We begin with a minibinder of 76 residues, modelled with its first and third helices lying against its target, Sm protein F from Vairimorpha.

Here is the target sequence: MNTVQTENPKQFLNRLINKKIRIFLKWGQYYEGVLIEFDKYFNFVLSECKEYDNEFINEMGSIFIRCNNVKTVQEILDL

And here is the starting design: SNMSKPDKLLEEGYKLMQSLLKKSDDPEEVKRKFFDAFMAKIAEVGKSSPQEADRGEFMLKLYLNLIDKYAAAKAQ

Every structure and binding outcome that follows was predicted by computer rather than measured.

The binder's Leu10, Tyr14, Tyr63, Leu66 and Tyr70 gathered around the target's N-terminal stretch, between Val4 and Phe12. Its Gln51 and Arg55 leaned on target Tyr41, while its Phe58 sat in a hydrophobic patch around target Phe42 and Phe44. Each candidate made one substitution in the current lead, meaning the best binder so far.

## Candidate 1: Leu10Glu

Leu10, on the binder's first helix, rested against target Asn8, Pro9 and Lys10. The Leu10Glu variant was predicted to lose affinity. It could not be placed reliably on the target, but a charged carboxylate was probably a poor cover for the proline ring, even with a lysine nearby.

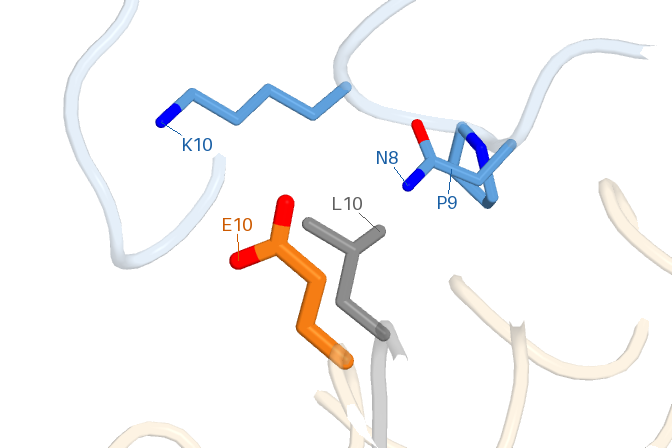
Leu10Glu beside target Asn8, Pro9 and Lys10, with the old side chain gray, the new one orange and target residues blue. The close-ups each come from a single predicted structure, whose polar contacts are dashed; the text follows the consensus of the predictions, so the two can differ.

## Candidate 2: Arg55Thr

On the third helix, Arg55 lay against target Tyr41 and hydrogen-bonded to the backbone of target Lys40. Set against the starting design, Arg55Thr came out better in predicted binding and became the current lead.

Threonine kept the Tyr41 contact, and binder Pro6 now reached that ring too. The bond to Lys40 went, as did one between binder Asn65 and target Thr72. Perhaps the shorter side chain let the binder settle closer around the tyrosine.

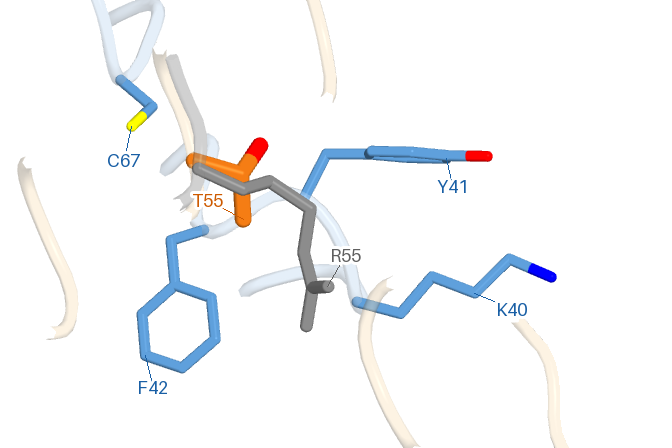
Arg55Thr with target Lys40, Tyr41, Phe42 and Cys67.

## Candidate 3: Leu66Trp

Further along that helix, Leu66 nestled against target Glu7, Asn8 and Pro9. The prediction was that Leu66Trp would lose a great deal of affinity. No trustworthy arrangement of the complex emerged, so we can only infer that the indole was too bulky for leucine's place.

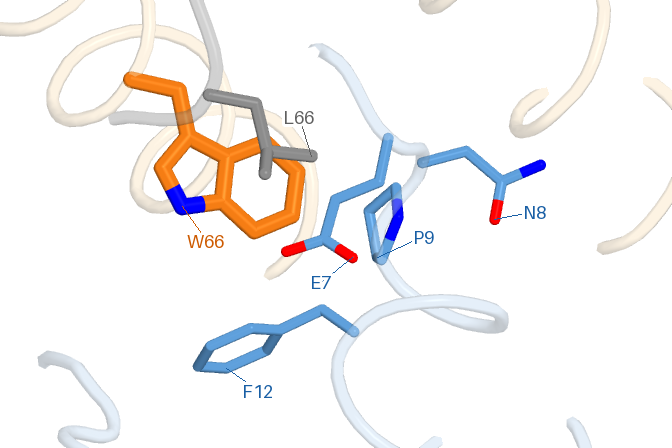
Leu66Trp with target Glu7, Asn8, Pro9 and Phe12.

## Candidate 4: Thr55Phe

Back at binder position 55, threonine touched target Tyr41, and Thr55Phe put an aromatic ring there. The binder's modelled hold on the target was far weaker, and its placement became uncertain. With threonine ahead of both arginine and phenylalanine, this position seemed to suit a compact side chain.

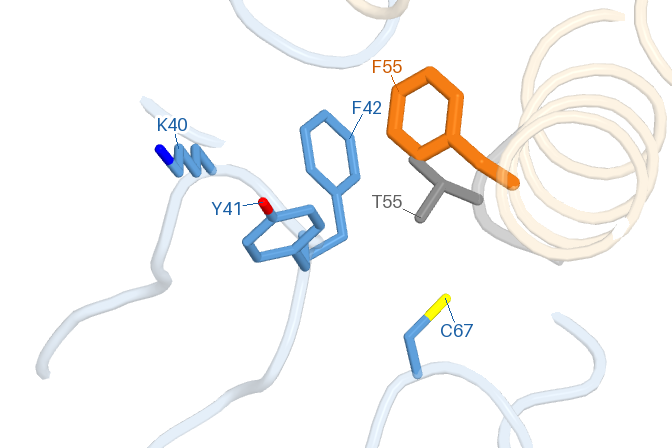
Thr55Phe with target Lys40, Tyr41, Phe42 and Cys67.

## Candidate 5: Tyr70Leu

The binder's Tyr70 covered target Val4 and Thr6 and hydrogen-bonded to the backbone of target Glu7. The Tyr70Leu variant suffered a large loss of predicted affinity. There was no dependable structure to inspect, but leucine has neither tyrosine's reach nor its hydroxyl, and probably could not secure this loop.

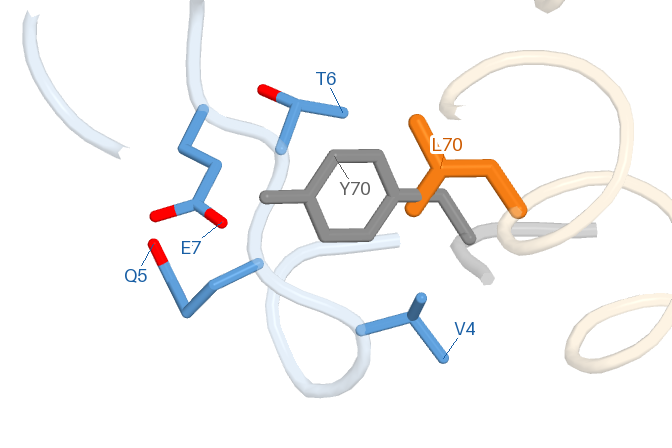
Tyr70Leu with target Val4, Gln5, Thr6 and Glu7.

## Candidate 6: Tyr14Val

From the first helix, Tyr14 lay along target Thr6, Glu7 and Asn8, hydrogen-bonding to both the backbone and side chain of Thr6. Compared with the current lead, Tyr14Val was computed to bind worse.

Valine reached only Asn8, although binder Met17 picked up a contact with target Thr6. That packing apparently could not replace the ring and its hydrogen bonds.

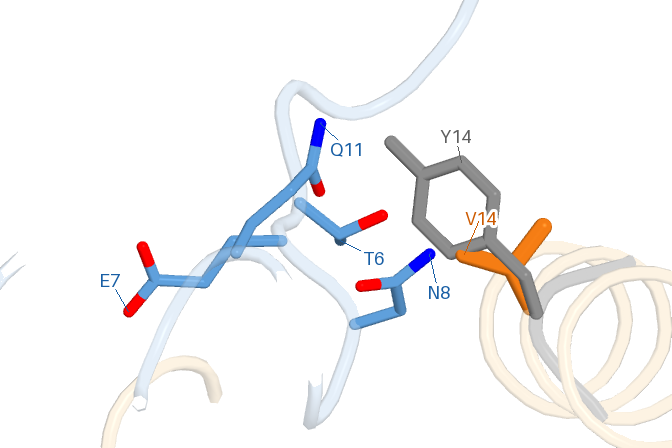
Tyr14Val with target Thr6, Glu7, Asn8 and Gln11.

## Candidate 7: Leu62Phe

The binder's Leu62 touched target Pro9 and Phe42, and Leu62Phe enlarged it while keeping it hydrophobic. The calculation said this variant would lose affinity.

The ring met target Asn8, Pro9 and Phe12, and binder Asp7 gained a salt bridge to target Lys10. But notice the neighbour: binder Leu66 lost its contacts with target Glu7, Asn8 and Pro9. The larger residue may have made room for itself at that leucine's expense.

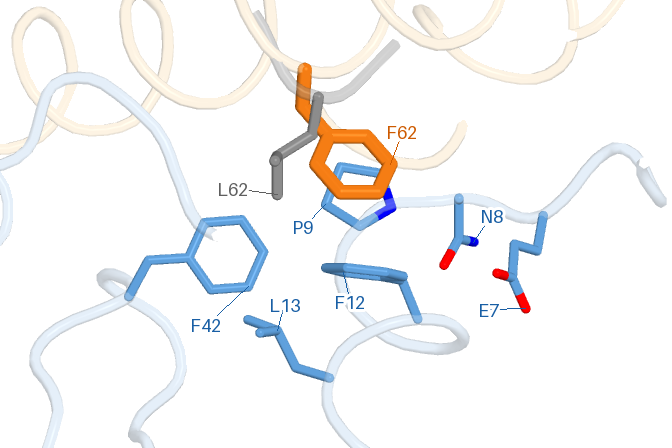
Leu62Phe with target Asn8, Pro9, Phe12 and Phe42.

## Candidate 8: Phe58Arg

Now to the hydrophobic patch, where binder Phe58 sat among target Phe42, Phe44, Cys67 and Val70. With Phe58Arg, the binder's predicted grip was weaker.

Arginine touched target Phe42, Cys67 and Asn68 and hydrogen-bonded to the Cys67 backbone, but it left Phe44 and Val70 and brought its positive charge near target Lys26. Elsewhere, binder Lys69 gained a salt bridge to target Glu75, while binder Tyr14 and Leu66 lost some contact with the N-terminal loop. Poorer hydrophobic packing and charge repulsion probably outweighed the gains.

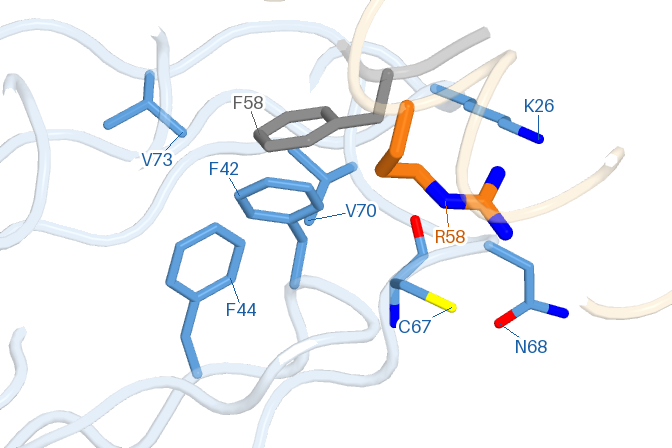
Phe58Arg with target Lys26, Phe42, Phe44, Cys67, Asn68 and Val70.

## Candidate 9: Lys61Ser

The binder's Lys61 hydrogen-bonded to the backbone of target Lys71 and lay close to target Lys26. The Lys61Ser variant gained predicted affinity and became the current lead, carrying Arg55Thr with it.

Serine kept the backbone bond without setting one positive charge beside another, which was the likely benefit. Binder Thr55 also reached target Phe42, and binder Asn65 regained its hydrogen bond to target Thr72.

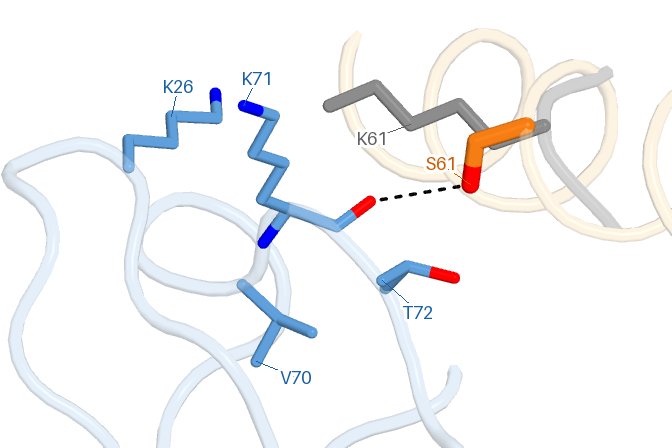
Lys61Ser with target Lys26, Val70, Lys71 and Thr72.

## Candidate 10: Phe58Asn

In this lead, Phe58 contacted target Phe42, Phe44, Cys67, Val70 and Val73. Next to the current lead, Phe58Asn fared worse in predicted binding.

Of that patch, asparagine kept only Cys67. It hydrogen-bonded to the backbone of target Tyr41, but binder Thr55 lost its own bond there and binder Pro6 left the tyrosine, among other shifts. A small polar amide presumably left the greasy surface poorly covered.

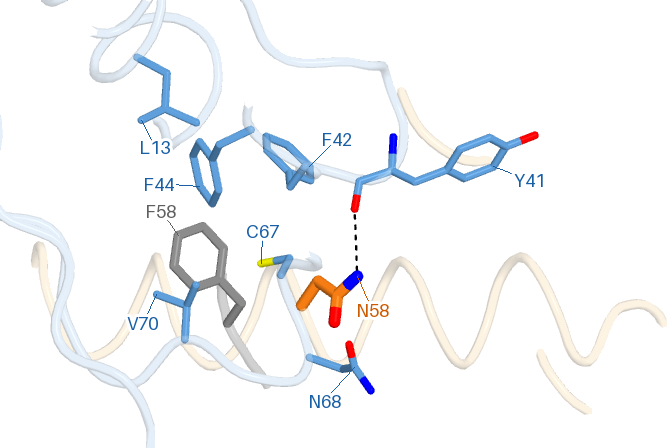
Phe58Asn with target Tyr41, Phe42, Phe44, Cys67 and Val70.

## Candidate 11: Pro6Val

Early in the binder's first helix, Pro6 rested on target Tyr41. The Pro6Val variant, by the prediction, would lose affinity.

Valine only grazed target Lys40 and Tyr41. Binder Met59 also moved from target Phe42 to Pro9, while binder Leu62 picked up Phe42. Proline rings often sit well against aromatic faces, and valine may have been unable to copy that fit.

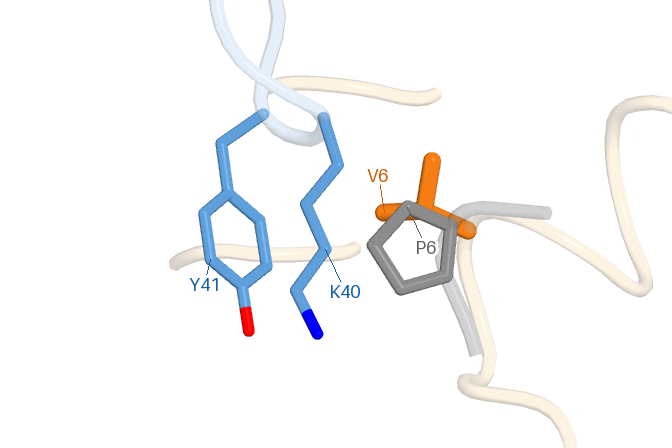
Pro6Val with target Lys40 and Tyr41.

## Candidate 12: Glu52Lys

The binder's Glu52 made only glancing contact with target Tyr41, and Glu52Lys reversed its charge. The computed hold on the target was far weaker.

Lysine brushed Tyr41 just as lightly, so the contacts did not explain this result. An altered charge balance, within the binder or toward the target, was one possibility.

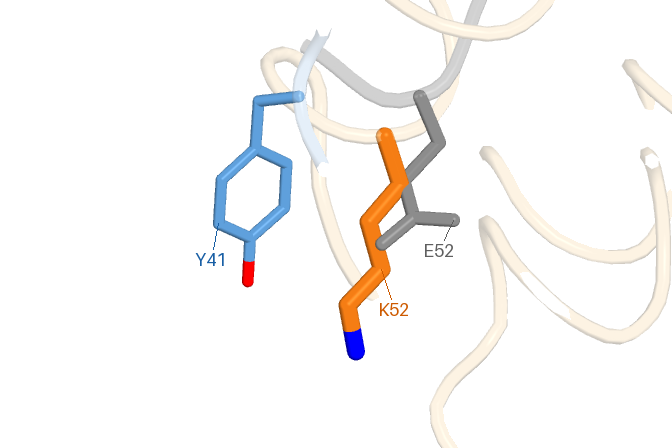
Glu52Lys with target Tyr41.

## Candidate 13: Gln51Phe

Next door, binder Gln51 leaned on the same target Tyr41. The Gln51Phe variant was predicted to lose affinity. Phenylalanine still lay against the tyrosine, and nothing in the contacts accounted for the loss. Offering one aromatic ring to another was evidently no guarantee of a gain.

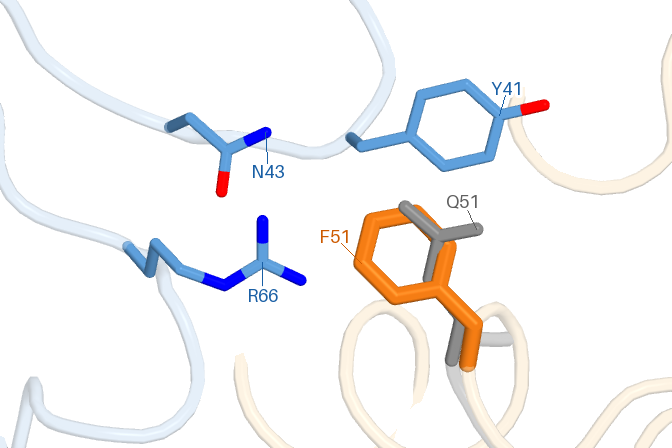
Gln51Phe with target Tyr41, Asn43 and Arg66.

## Candidate 14: Leu66Trp

Leu66Trp came up again, now in the lead containing Ser61, where Leu66 touched target Asn8, Pro9 and Phe12. Against the current lead, its modelled binding was worse.

This time tryptophan lay along target Val4, Gln5, Thr6 and Glu7. Binder Met17 and Gln18 gained contact with Thr6, but binder Tyr70 lost both its packing there and its bond to the Glu7 backbone. The indole seemed to have left leucine's site and intruded on the tyrosine's, consistent with excess bulk in both attempts.

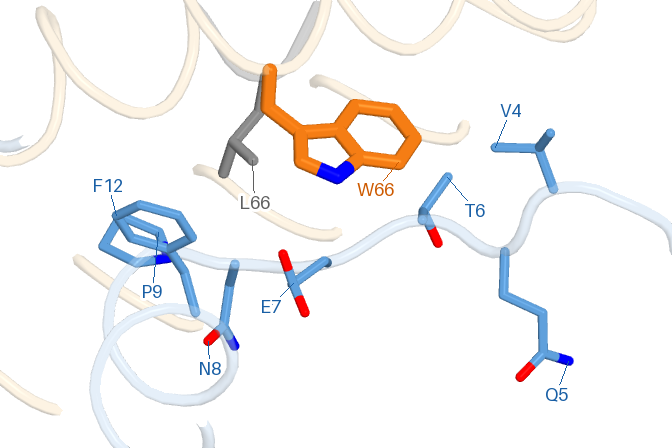
Leu66Trp with target Val4 through Pro9, and Phe12.

## Candidate 15: Leu62Pro

Within the third helix, Leu62 now contacted target Pro9 and Leu13. The forecast for Leu62Pro was a steep fall in affinity.

No reliable bound arrangement was found. Proline lacks the backbone hydrogen that a helix relies on, so it probably distorted the helix carrying most of the interface.

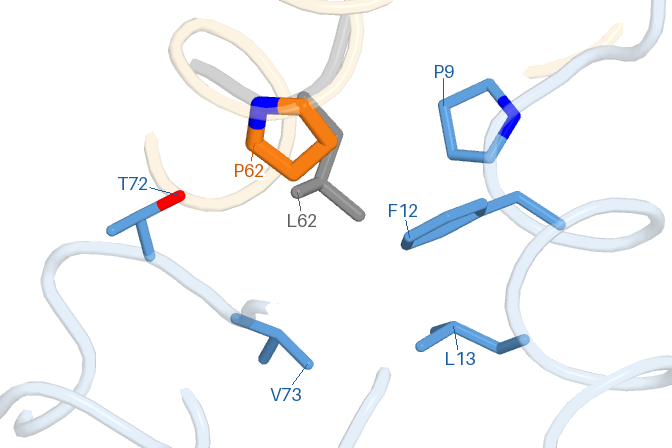
Leu62Pro laid onto the earlier design's pose, with target Pro9, Phe12, Leu13, Thr72 and Val73.

## Candidate 16: Tyr63Leu

The binder's Tyr63 lay over target Asn8 and Pro9, with no hydrogen bond to either. In the Tyr63Leu variant, the predicted hold was much weaker. How this variant would sit remained unclear. The broad ring may have supplied a surface, or support for the binder's own fold, that leucine could not.

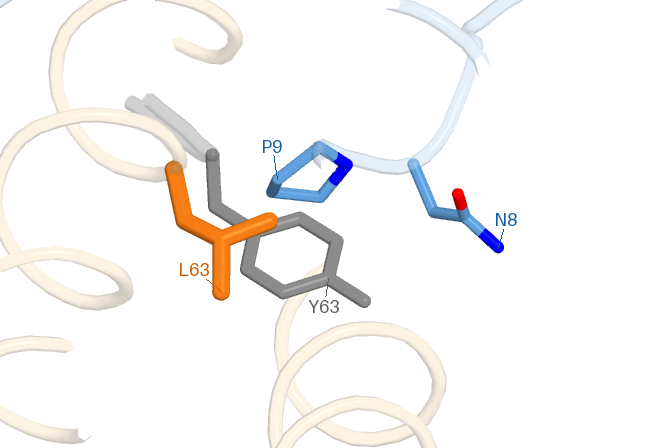
Tyr63Leu with target Asn8 and Pro9.

## Candidate 17: Phe58Leu

The binder's Phe58 still sat among target Phe42, Phe44, Cys67, Val70 and Val73, and Phe58Leu exchanged its ring for a branched aliphatic chain. Set against the current lead, this variant was predicted to bind far better, and it took over as lead.

Leucine kept all those partners except Val73. Meanwhile, binder Leu62 reached target Phe42 and Val73, and binder Ser61 gained a hydrogen bond to target Thr72. Unlike arginine or asparagine, leucine preserved the hydrophobic match, and being smaller than phenylalanine, it plausibly let the neighbouring helical turn draw closer.

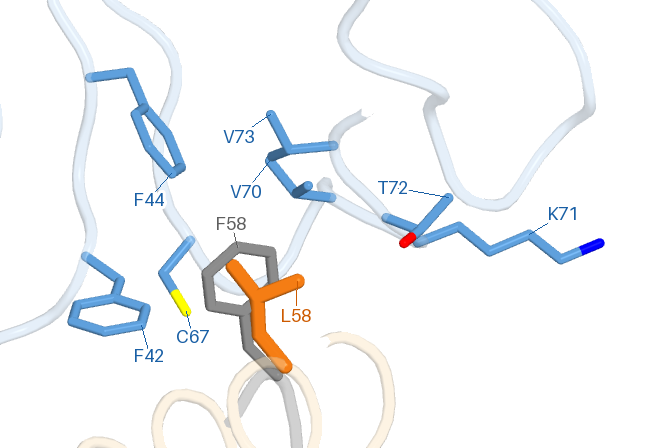
Phe58Leu with target Phe42, Phe44, Cys67, Val70, Thr72 and Val73.

## The resulting design

The best design of the series combined Arg55Thr, Lys61Ser and Phe58Leu. Its predicted binding was far better than the starting design's, and its interface was modelled with confidence.

Here is its sequence: SNMSKPDKLLEEGYKLMQSLLKKSDDPEEVKRKFFDAFMAKIAEVGKSSPQEADTGELMLSLYLNLIDKYAAAKAQ

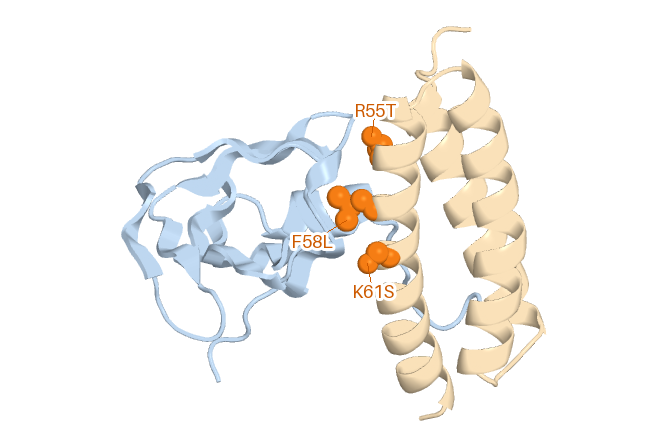
The whole final complex, with the target pale blue, the binder pale orange and the side chains changed by Arg55Thr, Phe58Leu and Lys61Ser as orange spheres.

So what did this target want from a binder? Along its N-terminal stretch, the predictions favored tyrosines at binder positions 14 and 70, which combined packing with hydrogen bonds to the loop's backbone. Around target Asn8 and Pro9, they favored the binder's Tyr63 and leucines at 10, 62 and 66.

At the patch formed by target Phe42, Phe44, Cys67 and Val70, they favored a medium-sized hydrophobic residue, leucine, at binder position 58. Beside it, small hydroxyl-bearing residues did best: threonine at 55, against target Tyr41, and serine at 61, bonding to the strand at target Lys71 and Thr72. Binder Pro6, Gln51 and Glu52 were best kept, though for the latter two the reason was unclear.

The predictions argued against extra bulk at binder positions 55, 62 and 66, charged or polar residues at 10 and 58, positive charge at 52 or near target Lys26, and proline inside the third helix. Overall, they favored keeping the interface tyrosines and giving that helix side chains compact enough for their neighbours to reach the target too.